Biochemist: The target is the MOSC domain of molybdenum cofactor sulfurase from Bombyx mori: LRLIRQSSNDNRSLKKKKDEDKKLLSLSNQAQYLLINKATVKWLSEKIKDPLFTDDLNHLTDRFRGNLIIEMEQELLEREWHSVIIGNHEFKVEGQCPRCQMVCIDQQTGEKTVEPLRTIAEQFGGKLRFGIYLSYVGTVNKSDDRTLKTYSPIKAI

The starting minibinder is: NEEIDLQMPNFSLSEVYPLPPGEKLYVYARAIVGGVIYDIMMEFEQQESGDILLRIEIVSKEPSPERERRIADEVVRRL

Backbone model:
């Protein structure tokens, strides 16, 4: 159970709140984390069966624009979680991330594909949801620890 | 007229409706016409009236409005 990377790939979640009460919307958006489990991404790539994705798992992972990338020993576990502790840090699950056509566009070429959305719809009853949103709760032991580190242990409920 | 090889998934609207308000359902299909692959997205949304709104989007490397119209018509006919 490992946190593989901590950095955010999706600064678009901070897009523009709008206009006068912008500061309120910005604050809530800045607290949101999007967790992607690489075991689930690998599972998805195997359902897609396209070398574009099976030969480059990082490419498929990056399409989902997660800012907390983890690797559990089993796929799909995170879809059932209500809370998760990563290292010393507790997070609350806020729901599954709805996905749109943006995940089907290669950011380098602009080419639009039908995957991964087609397979997501097929596997999840026509619902286009992948990844889970988290909000940060705090440290579990009141330490002054301030950072998430790679390879932190993960424990969820 | 060119033959349409439409590959619909095993799908039944009656098994998944009614949906909670504001939810959409997505079903994908594929057609081959003249050796060209057309990927088909069907978006179903239940309206407040109880009607089901269907939107169809077709993507291909060789877009063709005529083929896409015929594909969409065939999709609707099979629903």
């Amino acid at each position: 159970l490992r946190l593989i990377r901590q950095s955010s790939n999706d600064n678009r979640s901070l897009k523009k709140k709008k206009d006068e009460d912008k500061k309120l919307l910005s604050l809530s958006n800045q607290a949101q984390y999007l967790l992607i489990n690489k075991a689930t991404v690998k599972w998805l790539s195997e359902k897609i069966k396209d070398p574009l994705f099976t030969d480059d798992l990082n490419h498929l992972t990056d399409r989902f624009r997660g800012n907390l990338i983890i690797e559990m020993e089993q796929e799909l576990l995170e879809r059932e979680w209500h809370s998760v502790i990563i290292g010393n840090h507790e997070f609350k699950v806020e729901g599954q991330c709805p996905r749109c056509q943006m995940v089907c566009i290669d950011q380098q070429t602009g080419e639009k594909t039908v995957e991964p959305l087609r397979t997501i719809a097929e596997q999840f009853g026509g619902k286009l949801r992948f990844g889970i949103y988290l909000s940060y709760v705090g440290t579990v032991n009141k330490s002054d620890d301030r950072t998430l580190k790679t390879y932190s242990p993960i424990k969820a409920i | 007229n060119e033959e349409i090889d439409l590959q619909m998934p095993n799908f039944s609207l009656s098994e998944v409706y009614p949906l909670p308000p504001g939810e959409k359902l997505y079903v994908y299909a594929r057609a081959i016409v003249g050796g060209v692959i057309y990927d088909i997205m069907m978006e179903f949304e239940q309206q407040e009236s109880g009607d089901i709104l269907l939107r169809i989007e077709i993507v291909s490397k060789e877009p063709s409005p005529e083929r896409e119209r015929r594909i969409a018509d065939e999709v609707v006919r099979r629903l």

Structural biologist: All the structures and binding effects here come from computation rather than measurement.

Biochemist: What does Y26S do to the binder?

Structural biologist: It is expected to reduce affinity sharply. Binder Tyr26, on strand 2, makes a backbone-to-backbone hydrogen bond with target Gly126 and rests against target Leu128. With serine, the binder has no reliable placement. Serine has the same backbone groups, so the ring's packing may be what holds them in position.

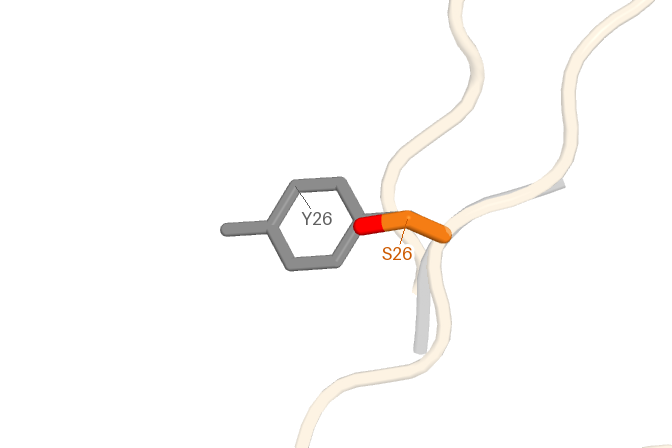
Y26S, with the old binder overlaid on the new pose, the old side chain gray and the new orange; target residues, otherwise blue, are too distant to appear. In every panel, a dashed line is a polar contact in that particular model; only those that persist from model to model count as bonds in the text.

Biochemist: And L25H, next door?

Structural biologist: It scores about level with the starting design, which remains our template. Binder Leu25 lies against target Gly126. Histidine keeps that contact and hydrogen-bonds to the backbone of target Gly125. The binder shifts, and its Lys24 backbone bonds to target Lys127. These new bonds may only repay the cost of removing water from polar groups.

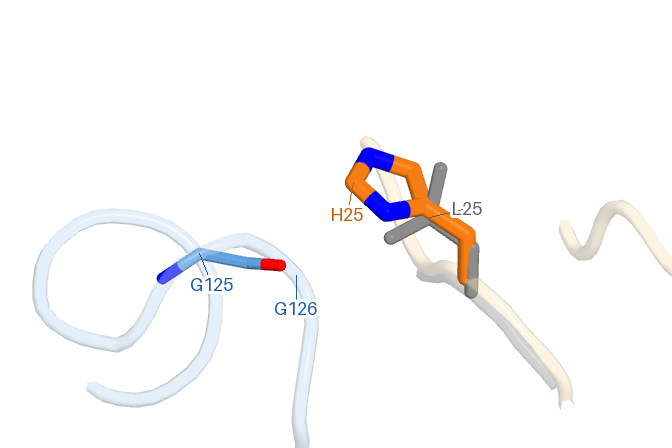
L25H beside target Gly125 and Gly126.

Biochemist: How does L25A/Y28V/E57W fare?

Structural biologist: It scores far below the template. In the template, binder Leu25 touches target Gly126, binder Tyr28 reaches from a loop to target Val114, Leu117, Arg118 and Ala121, and binder Glu57, on strand 5, forms a salt bridge with target Lys112. The variant yields no trustworthy complex. Smaller packing groups and a lost charge could each contribute, but their effects cannot be separated.

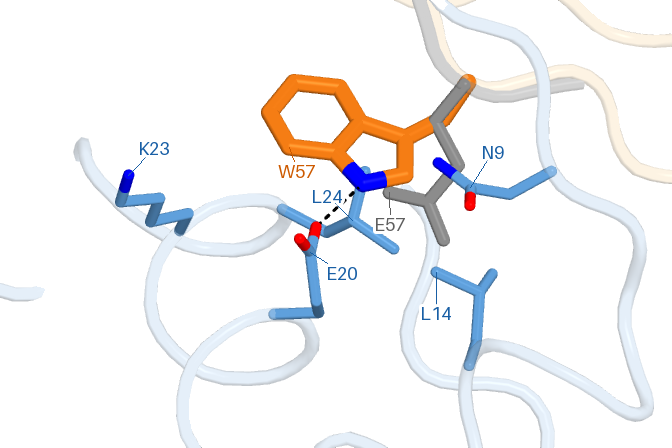
E57W, with the old binder overlaid on the new pose, near target Asn9, Leu14, Glu20, Lys23 and Leu24.

Biochemist: What about E23Q?

Structural biologist: That is a large predicted loss. Glu23, in a binder loop, forms a salt bridge with target Lys127, and with glutamine the binding mode becomes uncertain. Glutamine is nearly the same size but neutral, which suggests that the negative charge is what matters.

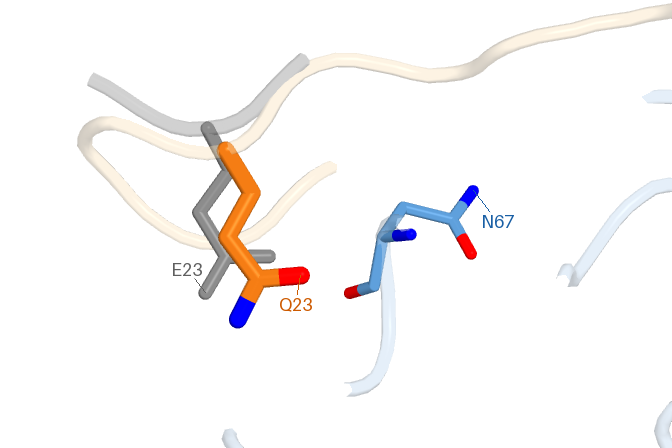
E23Q near target Asn67, with the old binder superposed on the new pose.

Biochemist: What happens with E23Y/Y28L/E57W?

Structural biologist: This variant badly underperforms in silico. It removes the acids that pair with target Lys127 and Lys112, along with the ring that lies against the patch around target Leu117, and no dependable arrangement emerges. Given E23Q, losing binder Glu23 might be enough, though no mutation is isolated here.

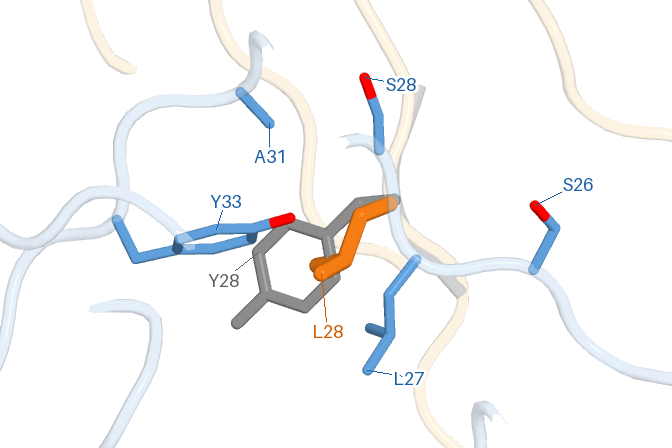
Y28L, with the old binder overlaid on the new pose, near target Ser26, Leu27, Ser28, Ala31 and Tyr33.

Biochemist: And Y28F alone?

Structural biologist: It is expected to enhance affinity, and becomes the template. Binder Phe28 meets target Val114, Leu117, Arg118 and Ala121, just as tyrosine does. Elsewhere, binder Met41 and Glu57 now touch target Gln101, and binder Val59 reaches target Thr113. The patch under the ring is largely nonpolar, counting the arginine's carbon stem, so dropping the hydroxyl probably lets the surfaces settle together.

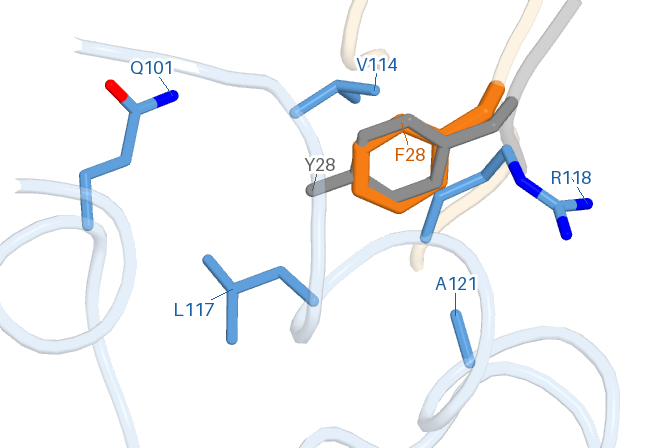
Y28F among target Gln101, Val114, Leu117, Arg118 and Ala121.

Biochemist: What does Y17K do?

Structural biologist: It scores above the template and is carried forward. Position 17, in the binder's first helix, has no lasting contact with the target as either residue. However, the binder repositions, its Lys24 backbone hydrogen-bonds to target Lys127, and its Lys61 forms a salt bridge with target Glu111. The benefit looks indirect, and the contacts don't explain the movement.

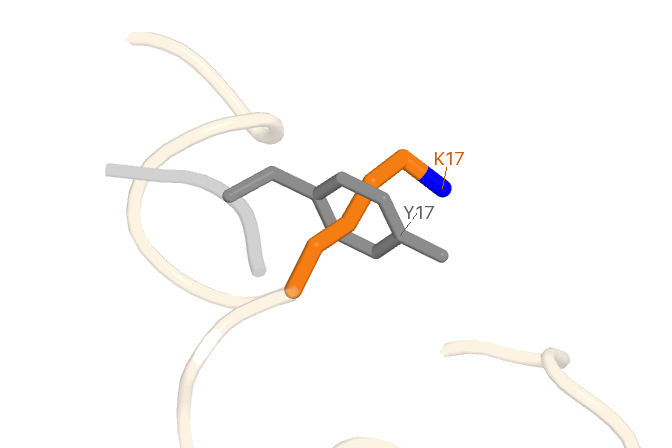
Y17K, with no target residue near enough to show.

Biochemist: How about E23R?

Structural biologist: It is predicted to be very harmful. In the current template, binder Glu23 pairs with both Lys127 and Arg129 of the target. With arginine, the binder cannot be placed with confidence. A positive charge probably repels that basic loop, and together with E23Q this points to a need for an acid.

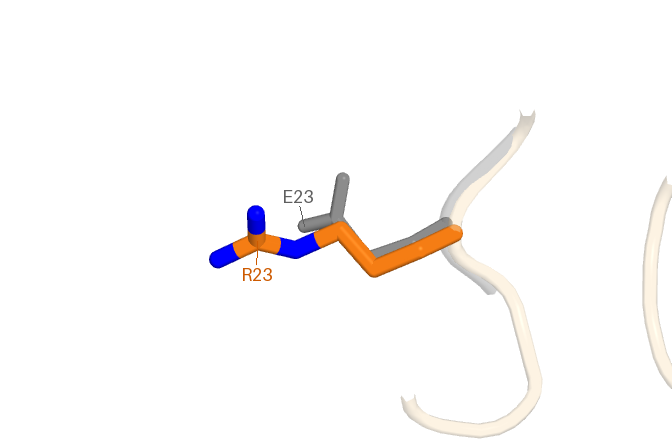
E23R, with the old binder overlaid on the new pose and no target residue within drawing range.

Biochemist: What comes of K24Q/F28D/V59Y?

Structural biologist: A steep predicted loss. The template's Lys24 backbone bonds to target Lys127, its Phe28 covers the nonpolar patch, and its Val59 sits against target Lys112 and Thr113. The variant has no convincing bound position. Burying aspartate would be costly, and tyrosine might crowd the space valine occupies, but the blame cannot be assigned to one mutation.

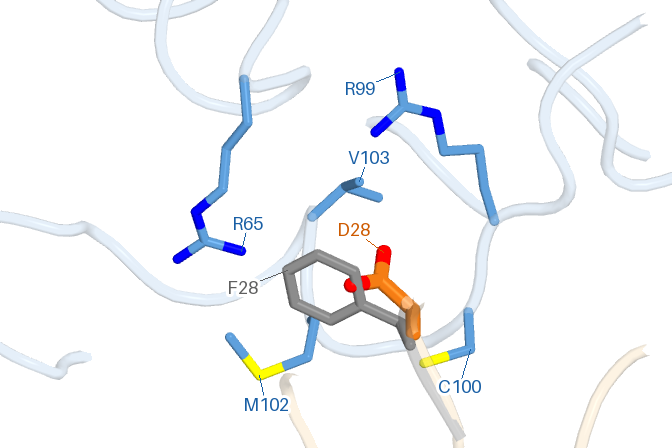
F28D, with the old binder superposed on the new pose, near target Arg65, Arg99, Cys100, Met102 and Val103.

Biochemist: And F28Y, now that binder Lys17 is present?

Structural biologist: It scores below the template, so phenylalanine stays. The ring touches the same target residues, but the binder moves. Its Glu57 loses a hydrogen bond to target Gln101, its Val59 leaves target Thr113, and its Lys61 parts from target Glu111. As in the earlier comparison, the hydroxyl seems to affect how the rest of the interface fits.

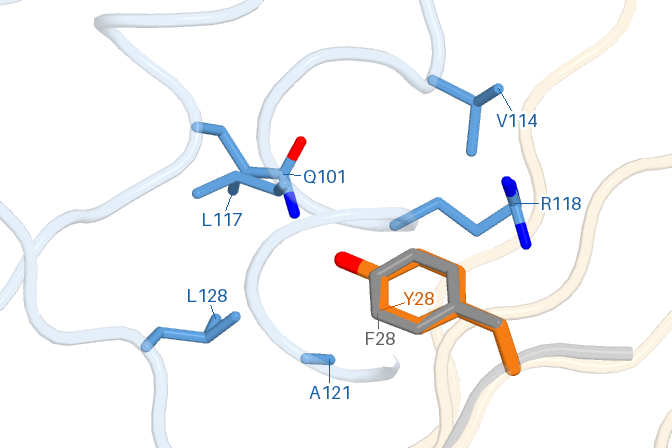
F28Y among target Gln101, Val114, Leu117, Arg118, Ala121 and Leu128.

Biochemist: Where does E15N/A29P/V59I land?

Structural biologist: It outperforms the template in silico, and all three mutations are kept. Binder positions 15, in the first helix, and 29, in a loop, make no persistent target contact before or after. Binder Ile59, on strand 5, meets target Lys112 and Thr113 as valine does, while the bond from the binder's Lys24 backbone to target Lys127 disappears. Isoleucine may fill the space better, or proline may stiffen the loop beside Phe28, but the contacts don't settle it.

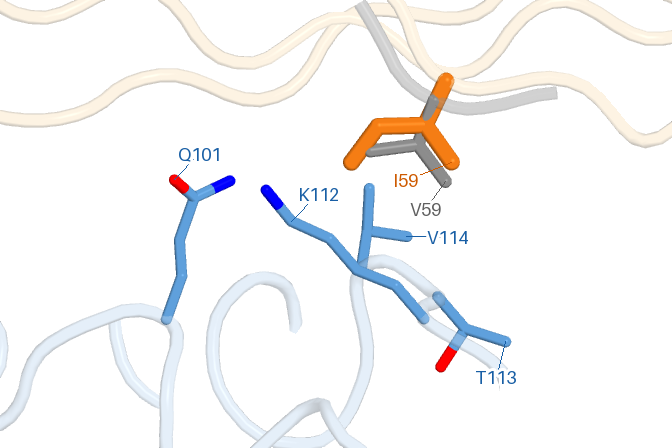
V59I beside target Gln101, Lys112, Thr113 and Val114.

Biochemist: What about L25R/Y26T/M41L?

Structural biologist: That is expected to reduce affinity greatly. In the template, binder Leu25 and Tyr26 engage target Gly126, Tyr26 also leans on target Leu128, and binder Met41, on strand 4, touches target Gln101. The variant's placement is unreliable. Losing the ring echoes Y26S, although the other mutations may contribute.

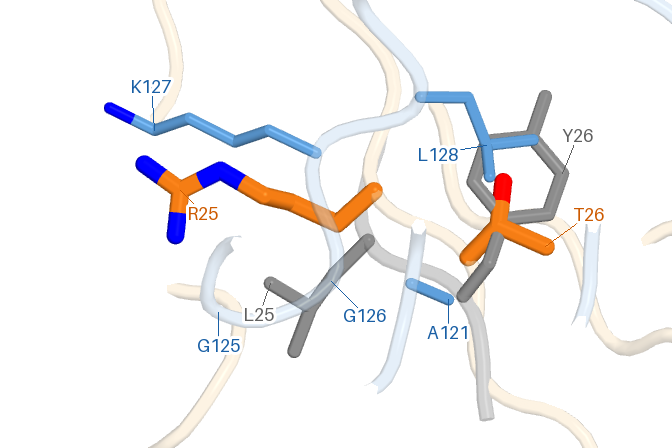
Y26T and L25R with target Ala121, Gly125, Gly126, Lys127 and Leu128.

Biochemist: How does L25I compare?

Structural biologist: It is predicted to be harmless but no real help, so the template is unchanged. Binder Ile25 keeps leucine's contact with target Gly126 and also touches target Lys127. As with histidine, extra contact here brings no clear advantage.

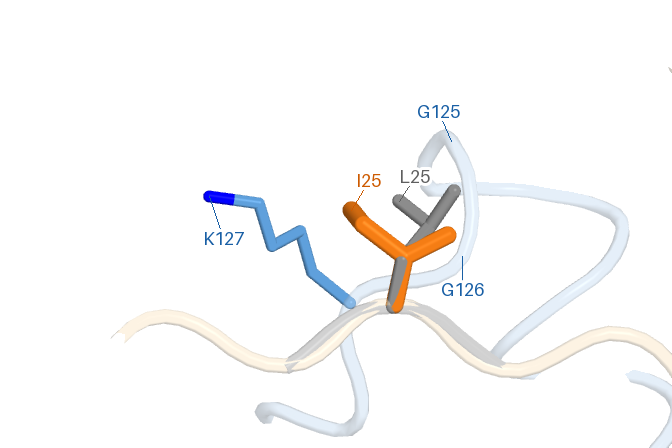
L25I beside target Gly125, Gly126 and Lys127.

Biochemist: And L25I/V27I/D73E?

Structural biologist: This is a predicted gain, and it becomes the template. Binder Ile25 again adds target Lys127 to its contact with Gly126. Binder positions 27, on strand 2, and 73, in the second helix, have no stable target contact in either form. Since L25I alone is neutral, the other mutations or the combination presumably matter, perhaps through the binder's own fold. The contacts leave this unexplained.

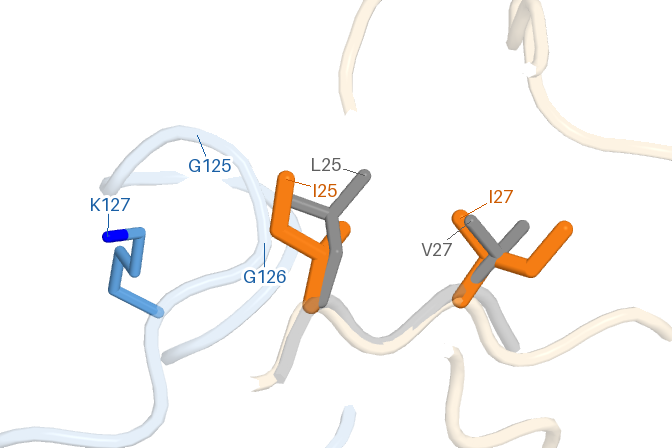
L25I and V27I with target Gly125, Gly126 and Lys127.

Biochemist: Which design comes out best overall?

Structural biologist: That last variant, which carries E15N/Y17K/L25I/V27I/Y28F/A29P/V59I/D73E. It scores far above the start, and its interface is predicted with confidence. Its sequence is: NEEIDLQMPNFSLSNVKPLPPGEKIYIFPRAIVGGVIYDIMMEFEQQESGDILLRIEIISKEPSPERERRIAEEVVRRL

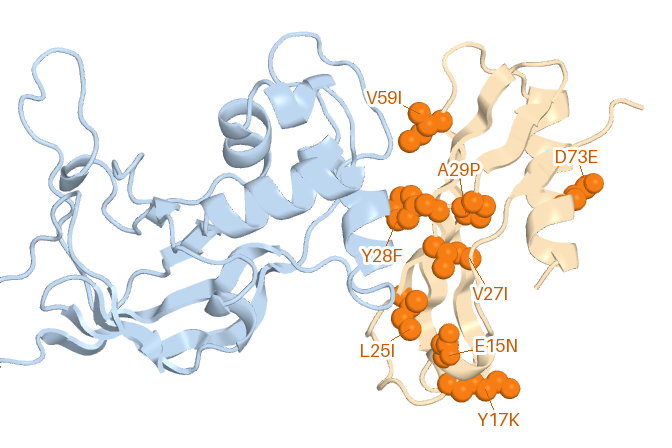
The final complex, with the target pale blue, the binder pale orange and side chains that differ from the start as orange spheres.

Biochemist: So what does this target want from a binder?

Structural biologist: The predictions favor an acid at binder position 23, facing target Lys127 and Arg129, and tyrosine at 26, pairing backbones with target Gly126 while covering Leu128. At 28 they prefer phenylalanine to tyrosine against target Val114, Leu117, Arg118 and Ala121.

Around these, binder Glu57 pairs with target Lys112 and Gln101, binder Ile59 rests on Lys112, and binder Met41 and Asp39 touch target Gln101 and Val114 respectively, though none of these positions is varied alone. Binder position 25 accepts leucine, isoleucine or histidine, and positions without direct contact can also help.

The predictions argue against neutralizing or reversing the charge at 23 and against a small polar residue at 26. Nonaromatic residues at 28 and bulky aromatics at 57 or 59 also look unfavorable, although that evidence comes only from combined mutations.